The starting design is an antibody Fv bound, in a computer model, to a bacterial CHC2 zinc finger domain-containing protein. Every structure and binding outcome here comes from computation, not experiment.

Target: IPERFLDELIARTDLVDLVSESVHLTKKGSSYWGCCPFHSEKTPSFHVVPDRQIYKCFGCGKGGGAINFVMELENLSFREA

Starting design: VH: QVQLQESGPGLVKPSQTLSLTCSFSGFSLSTIDSGVGWIRQPSGKGLEWLAHIYWNDFKNYNPSLKSRLTISKDTSKNQVSLKITSVTAADTAVYFCAHEDAEKNAFDYWGQGTLVTVSS VL: DIQMTQSTSSLSASVGDRVTITCRASQSIFRVLNWYQQKPGKAVKLLIYYASRLQSGVPSRFSGSGSGTDYTLTISSLQQEDFATYFCQQDLDEHYTFGQGTKLEIK

Structure prediction before any mutation:
């Protein structure tokens, strides 16, 4: 699938809704926090900013938009299989 | 009002360890939304990110320098330290520390910088 | 790592001109792109974050735009105090990178 087409499709997806399917998010101020799905942690360090439609984990450093989230989640699934 | 100030040795001999301290006020590394980063600039050249540390003690390092860098914090003293081992002339630069804001995902306040020269 | 390229190292312009500085990322950075101003003898100053958001205290003549890999900083009417070096920076992933810088010289 051409990257430009995938980018356009994902850009119409709300990141908070997408992440919420896999991660329990708690709203704090104007953004959301949860436990990162890409590494093990007990303390929430996974930050989702709805205004910018980006995430950043302050535990493993991974960040990006909806496309990056889906790609990282799929990569994790392959490793566990 | 956020303020940061770097302190360092000024002159370091090759092969020694360079130690830098960032002292800051107007924020705390005990709160969920703050980090401190180190950036350097050799004379007449661009900016190079070195490392940063967050409130939860999570750290990232520039991969080309990672084996020589150690960042740490002392939250009670409002200080962040950076050590660079086995220095060479290539480490001569102005060293800055800067506050990273999680909401902006940016270095929104910087120190004035401190010059470190590596020379025999 | 994501490489940031500012293809113009130096730019000359007159007071009142509209100036555009460009920055290209080696891959999509989803607007996670900041602009900084550096003047000799002064602390580095954040101008723009998230590609287009103006930092508090920055004059409205500064604006940013772009998406994907291509980003621009625009000064709509150049002032004498805008003589400086401008850097772009991405912090999408855990390894932050800066562009090489563009020095803006006032004719």
């Amino acid at each position: 699938i051409p990257e430009r087409f995938l980018d356009e499709l994902i850009a119409r997806t709300d990141l908070v809704d997408l992440v919420s399917e896999s991660v329990h998010l708690t709203k704090k101020g104007s953004s959301y926090w949860g436990c990162c799905p890409f590494h093990s942690e007990k303390t929430p360090s996974f930050h989702v900013v709805p205004d910018r439609q980006i995430y950043k984990c302050f535990g493993c450093g991974k960040g990006g938009g909806a496309i990056n989230f889906v790609m990282e989640l799929e990569n994790l699934s392959f490793r566990e299989a | 009002q956020v303020q940061l100030q770097e302190s360092g040795p000024g002159l370091v001999k090759p092969s020694q360890t360079l130690s830098l301290t960032c002292s800051f006020s107007g924020f705390s590394l005990s709160t969920i939304d703050s980090g401190v980063g180190w950036i350097r600039q050799p004379s007449g050249k661009g900016l190079e990110w070195l490392a940063h540390i967050y409130w939860n003690d999570f750290k990232n390092y520039n991969p080309s320098l990672k084996s020589r860098l150690t960042i740490s914090k002392d939250t009670s003293k409002n200080q962040v330290s950076l050590k660079i081992t086995s220095v060479t002339a290539a480490d001569t630069a102005v060293y800055f520390c800067a506050h990273e804001d999680a909401e902006k995902n940016a270095f929104d306040y910087w120190g004035q910088g401190t010059l470190v020269t590596v020379s025999s | 790592d994501i490489q940031m390229t500012q293809s113009t190292s130096s730019l000359s312009a007159s007071v009142g001109d509209r100036v555009t500085i460009t920055c290209r990322a080696s891959q999509s950075i989803f607007r996670v792109l900041n602009w900084y101003q550096q003047k000799p003898g002064k602390a580095v100053k954040l101008l723009i974050y998230y590609a287009s958001r103006l930092q508090s205290g920055v004059p409205s003549r500064f604006s940013g735009s772009g998406s994907g890999t291509d980003y621009t900083l625009t000064i709509s009417s150049l002032q004498q105090e805008d003589f400086a070096t401008y850097f772009c920076q991405q912090d999408l992933d855990e390894h932050y990178t800066f562009g090489q810088g563009t020095k803006l010289e006032i004719k």

Residues are numbered sequentially along each chain, and the binder's are marked heavy or light. The heavy chain gathers aromatic rings around target Trp33 and Phe58. The light chain meets target Asp51, Arg52, Ile54 and Lys56, plus a glycine-rich stretch. This design is the first parent, meaning the best so far.

## Mutant 1

Phenylalanine replaces heavy Tyr54, which rests against target Phe58, and arginine replaces light Tyr96, which hydrogen-bonds to target Lys56. The mutant falls far short of the parent in predicted binding. No reliable pose emerges, though arginine might repel the lysine.

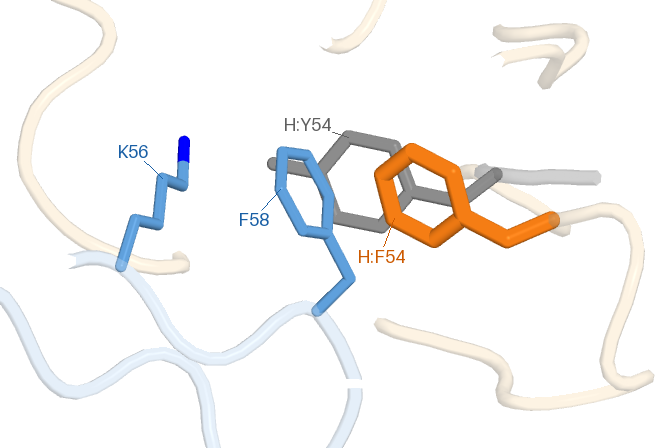
Phenylalanine in place of heavy Tyr54 near target Lys56 and Phe58, with the old side chain gray, the new orange and the target blue. Only one of the repeated predictions is pictured each time, with dashes for its possible hydrogen bonds; the discussion ignores those that don't recur across predictions.

## Mutant 2

Tryptophan replaces both heavy Phe58, which lies along target Phe58 to Cys60, and light Tyr96, the partner of target Lys56. With these edits, the binder is predicted to become much weaker. Its placement is uncertain; the larger rings may not fit.

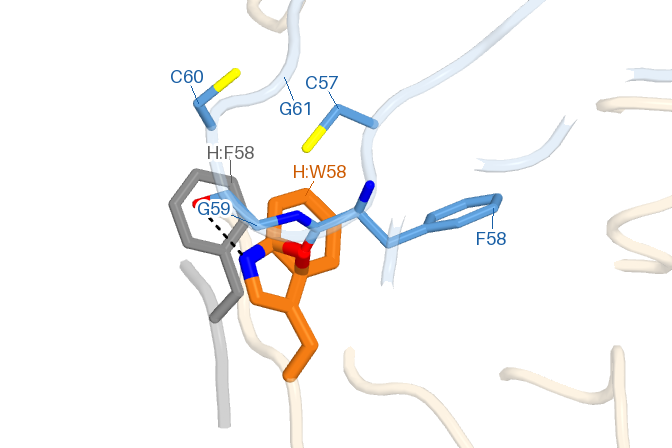
Tryptophan in place of heavy Phe58, beside target Cys57 to Gly61.

## Mutant 3

Serines replace heavy Ile32 (on target Trp33) and heavy Asn105 (grazing target Arg52, Ile54 and Lys56). Tyrosine replaces heavy Trp55 (on target Trp33 and Phe58), and phenylalanine replaces light Leu92 (on target Gly63 and Gly64). Modelled with the target, this seems a far weaker binder. Without a dependable pose, the cause stays unclear.

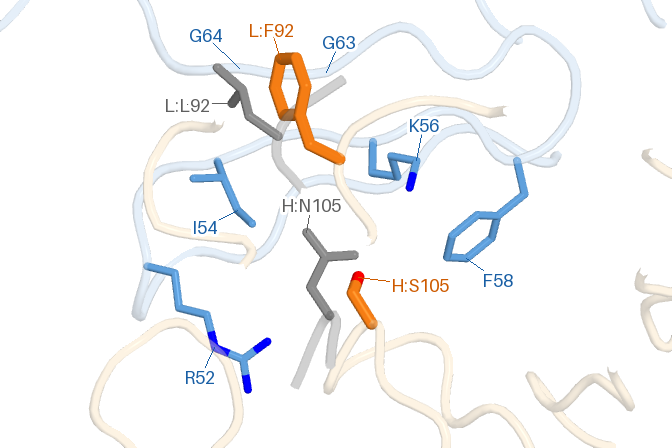
Phenylalanine for light Leu92 and serine for heavy Asn105, near target Lys56, Phe58 and Gly63.

## Mutant 4

Arginine replaces light Tyr50, which leans on target Arg52 and hydrogen-bonds to its backbone. Phenylalanine replaces light Tyr96, bonded to target Lys56. Predicted binding trails the parent's. The pose is unsettled, but charge repulsion or the missing hydroxyl could contribute.

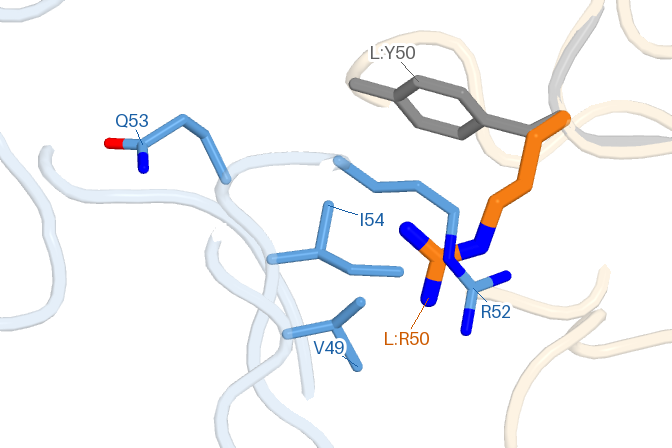
Arginine for light Tyr50, overlaid on the parent's pose near target Arg52.

## Mutant 5

Serine replaces heavy Glu103, which hydrogen-bonds to target Ser31 and, through its backbone, Arg52. Tryptophan replaces light Tyr50, also on that arginine. With this pair, affinity is expected to fall sharply. Lost hydrogen bonds are a plausible reason, though no trustworthy pose confirms it.

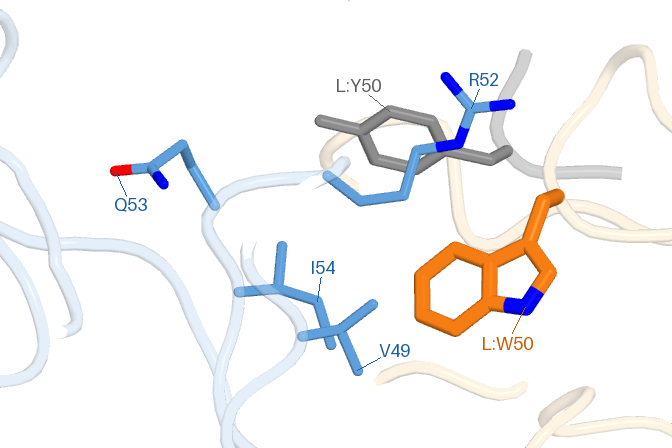
Tryptophan for light Tyr50, near target Val49 and Arg52.

## Mutant 6

Serines replace heavy Ile32 (on target Trp33) and heavy Glu103 (bonded to target Ser31 and Arg52). Asparagine replaces heavy Ala102 (on target Phe58), and arginine replaces light Phe30 (on target Asn68). The mutant greatly underperforms the parent in computed binding. Its contacts are unresolved; giving up so much nonpolar surface may be costly.

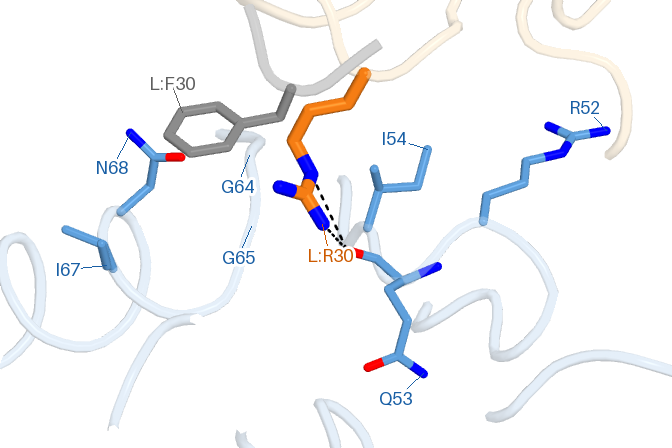
Arginine for light Phe30, near target Arg52, Ile54 and Asn68.

## Mutant 7

Glycine replaces heavy Glu103, bonded to target Ser31 and Arg52, and tryptophan replaces light Tyr96, bonded to target Lys56. Once both are introduced, predicted binding becomes far weaker. There is no clear pose, but glycine may loosen the loop and tryptophan may crowd the lysine.

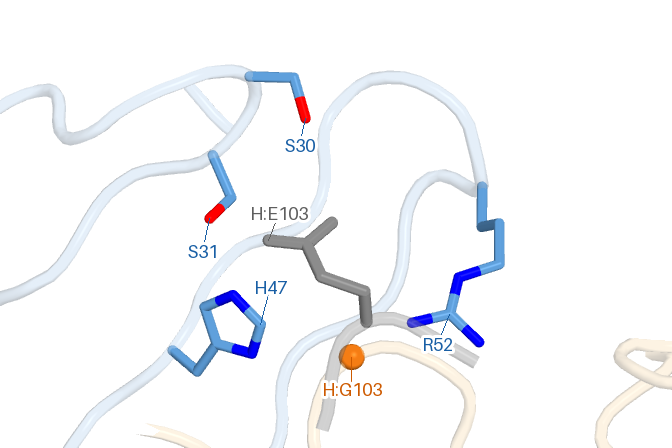
Glycine for heavy Glu103, overlaid on the parent's pose near target Ser31 and Arg52.

## Mutant 8

Serines again replace heavy Ile32 (on target Trp33) and heavy Asn105 (brushing target Arg52, Ile54 and Lys56). Phenylalanine replaces light Leu92 (on target Gly63 and Gly64), and aspartate replaces heavy Glu100, which lacks a lasting contact. The model suggests a much weaker binder, with no definite placement. Keeping heavy Trp55 does not rescue the edits shared with mutant 3, at least alongside the aspartate.

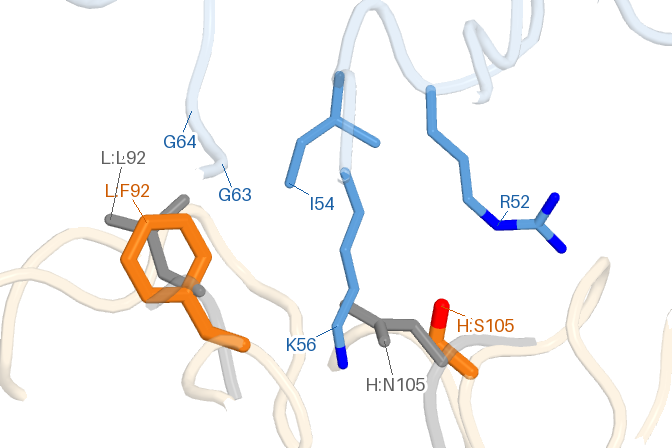
Phenylalanine for light Leu92 and serine for heavy Asn105, near target Ile54, Lys56 and Gly64.

## Mutant 9

Arginine replaces heavy Phe58 (along target Phe58 to Cys60), and isoleucine replaces heavy Asn60 (without a consistent contact). Tryptophan replaces light Val32 (on target Ile54), and tyrosine replaces light Leu92 (on target Gly63 and Gly64). Computed binding lags far behind the parent's. Added bulk is a suspect, but the pose is too uncertain to tell.

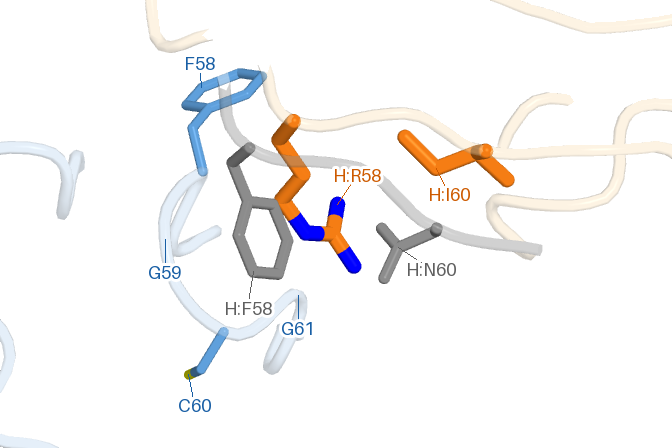
Arginine for heavy Phe58 and isoleucine for heavy Asn60, beside target Phe58 to Gly61.

## Mutant 10

This mutant has proline in place of light Asp91, whose backbone hydrogen-bonds to target Lys56. With proline there, predicted affinity rises, and this becomes the parent.

The backbone bond survives. Heavy Ala102 and Glu103 now touch target Trp33, and light Phe30 reaches target Ile54, while heavy Glu103 and light Tyr50 each lose a hydrogen bond to target Arg52. Proline restricts backbone motion while keeping its carbonyl available, so it may steady the loop in a useful shape. Removing the charge could also help.

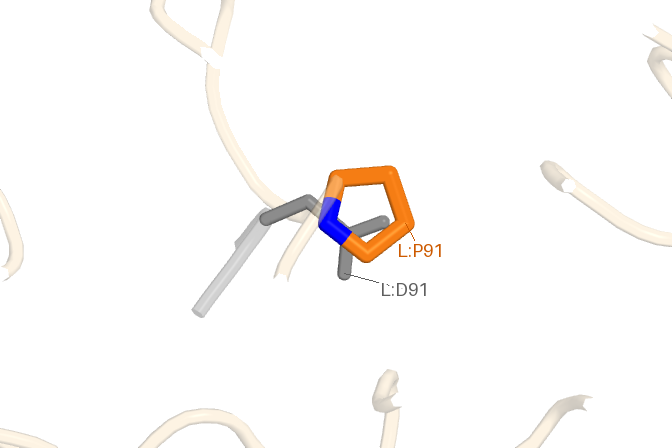
Proline in place of light Asp91.

## Mutant 11

Histidine replaces heavy Tyr54 (on target Phe58), and tryptophan replaces light Val32 (on target Ile54). Valine replaces light Tyr50 (on target Val49 and Arg52), and threonine replaces light Ser52 (hydrogen-bonded to target Arg52). The mutant is predicted to bind far less well than the parent. No firm pose explains why, though it shares the bulky light Trp32 with mutant 9.

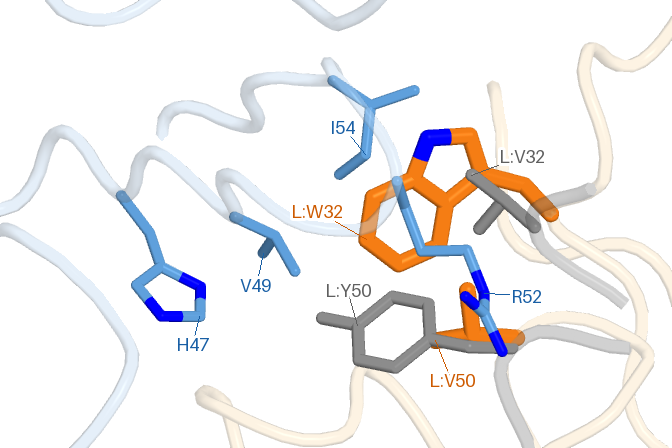
Tryptophan for light Val32 and valine for light Tyr50, overlaid on the parent's pose near target Arg52 and Ile54.

## Mutant 12

Tyrosine replaces light Phe30, which now covers target Ile54, Gly64 and Gly65. Predicted binding becomes neither appreciably tighter nor weaker, so the parent stays. The ring still meets target Ile54 and Gly65, while light Leu92 loses target Gly63. The hydroxyl apparently adds little.

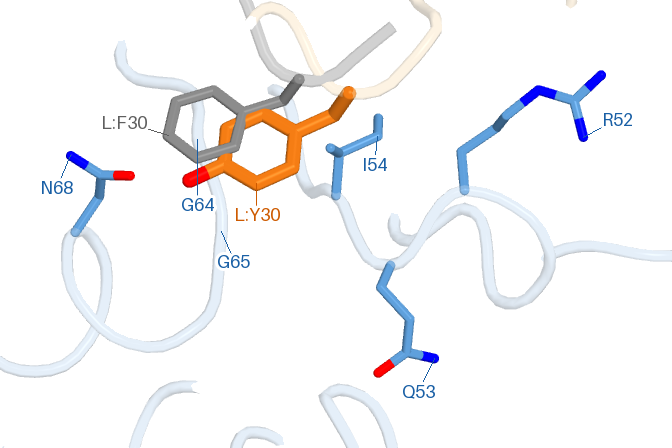
Tyrosine for light Phe30, near target Ile54 and Gly65.

## Mutant 13

Glutamate replaces light Phe30 over the same target patch of Ile54, Gly64 and Gly65. The modelled binder appears far weaker. It has no convincing pose, but this lone edit suggests that a negative charge cannot substitute for nonpolar packing here.

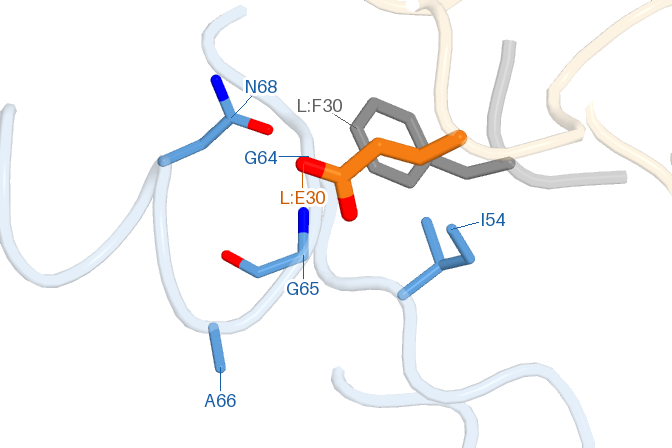
Glutamate for light Phe30, near target Ile54, Gly64 and Gly65.

## Mutant 14

Tyrosine replaces heavy Trp55 (on target Trp33, Ser45 and Phe58), lysine replaces heavy Asn56 (bonded to target Phe58's backbone), and histidine replaces heavy Phe58 (along target Phe58 to Gly61). Glutamate replaces light Arg31, which presses against the likewise positive target Arg52. Predicted binding surpasses the parent's, and all four edits carry forward.

Light Glu31 forms a salt bridge with target Arg52. Heavy Tyr55 hydrogen-bonds to target Pro44's backbone, heavy Lys56 touches target Thr43, and heavy His58 hydrogen-bonds to target Glu41. Heavy Asn60 now bonds to target Phe58's backbone, though light Ser52 loses its bond to target Arg52. Turning repulsion into attraction plausibly helps, as may the new hydrogen bonds, but no edit can be credited alone.

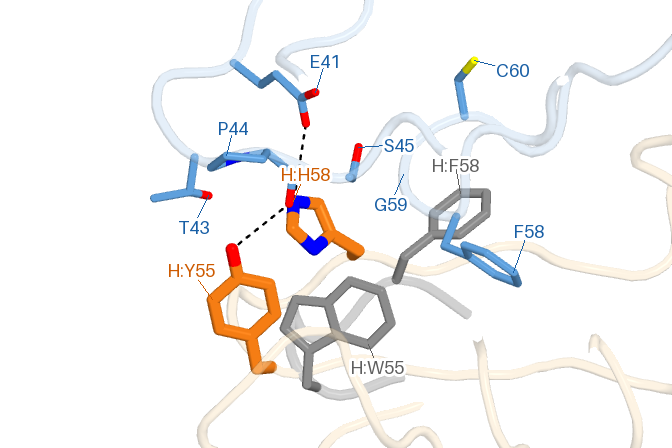
Histidine for heavy Phe58 and tyrosine for heavy Trp55, near target Glu41, Pro44 and Ser45.

## Mutant 15

Tyrosine replaces heavy Asn60, which hydrogen-bonds to the target backbone at Phe58 and Gly61. Expected affinity falls, and the parent stays. The ring lies against target Phe58, Cys60 and Gly61 without those bonds, and light Leu92 loses its backbone bond to target Lys56. Packing seems a poor trade for hydrogen bonding here.

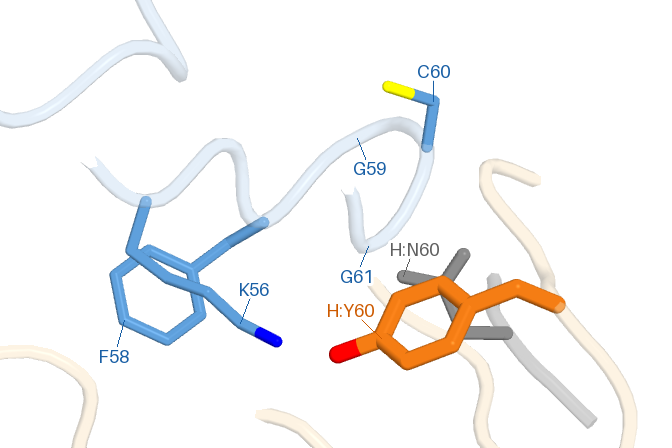
Tyrosine for heavy Asn60, near target Phe58, Cys60 and Gly61.

## Mutant 16

Leucine replaces both heavy Asn105, now against target Phe58, and light Phe30, on target Ile54, Gly64 and Gly65. The mutant outperforms the parent in predicted binding, and both edits are kept.

Heavy Leu105 touches target Lys56 and Phe58, while light Leu30 holds target Ile54 and Gly64. Heavy His52 also reaches target Phe58, heavy Ala102's backbone bonds to target His47, and heavy Glu103 trades a hydrogen bond with target Trp33 for one with target Ser30. Better nonpolar packing is a likely reason, though neither leucine is tested alone.

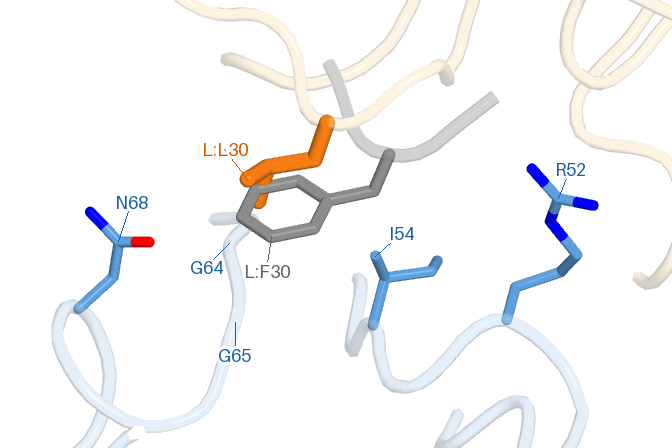
Leucine for light Phe30, near target Ile54 and Gly64.

## What the target favors

Mutant 16, which inherits the edits of mutants 10 and 14, is the best overall. It has a confidently modelled interface and is predicted to bind far better than the start.

Final design: VH: QVQLQESGPGLVKPSQTLSLTCSFSGFSLSTIDSGVGWIRQPSGKGLEWLAHIYYKDHKNYNPSLKSRLTISKDTSKNQVSLKITSVTAADTAVYFCAHEDAEKLAFDYWGQGTLVTVSS VL: DIQMTQSTSSLSASVGDRVTITCRASQSILEVLNWYQQKPGKAVKLLIYYASRLQSGVPSRFSGSGSGTDYTLTISSLQQEDFATYFCQQPLDEHYTFGQGTKLEIK

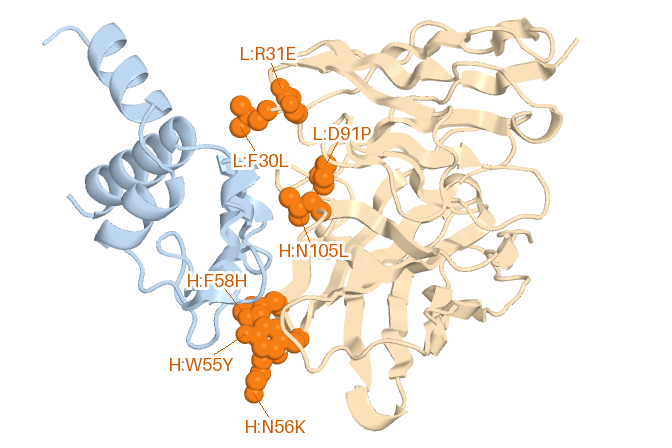
The final complex, with the target pale blue, the binder pale orange and side chains changed from the start as orange spheres.

The predictions favor enclosing the target's nonpolar residues with rings and aliphatic side chains. Heavy His52, Tyr54, Ala102 and Leu105 surround target Phe58, heavy Ile32 and Ala102 cover target Trp33, and light Leu30 and Val32 cover target Ile54.

Around these, they favor hydrogen-bonding side chains facing the target's backbone (heavy Tyr55, His58 and Asn60) and complementary charges: light Glu31 for target Arg52, and light Arg53 for target Asp51. Proline suits light position 91, in a loop whose backbone grips target Lys56 and Gly61.

They disfavor glutamate at light 30 and tyrosine at heavy 60. Every mutant altering heavy Ile32, Tyr54 or Glu103, or light Val32, Tyr50, Leu92 or Tyr96, is also predicted to bind worse. Those edits always come with others, so keeping these residues is prudent, although none is shown to be essential.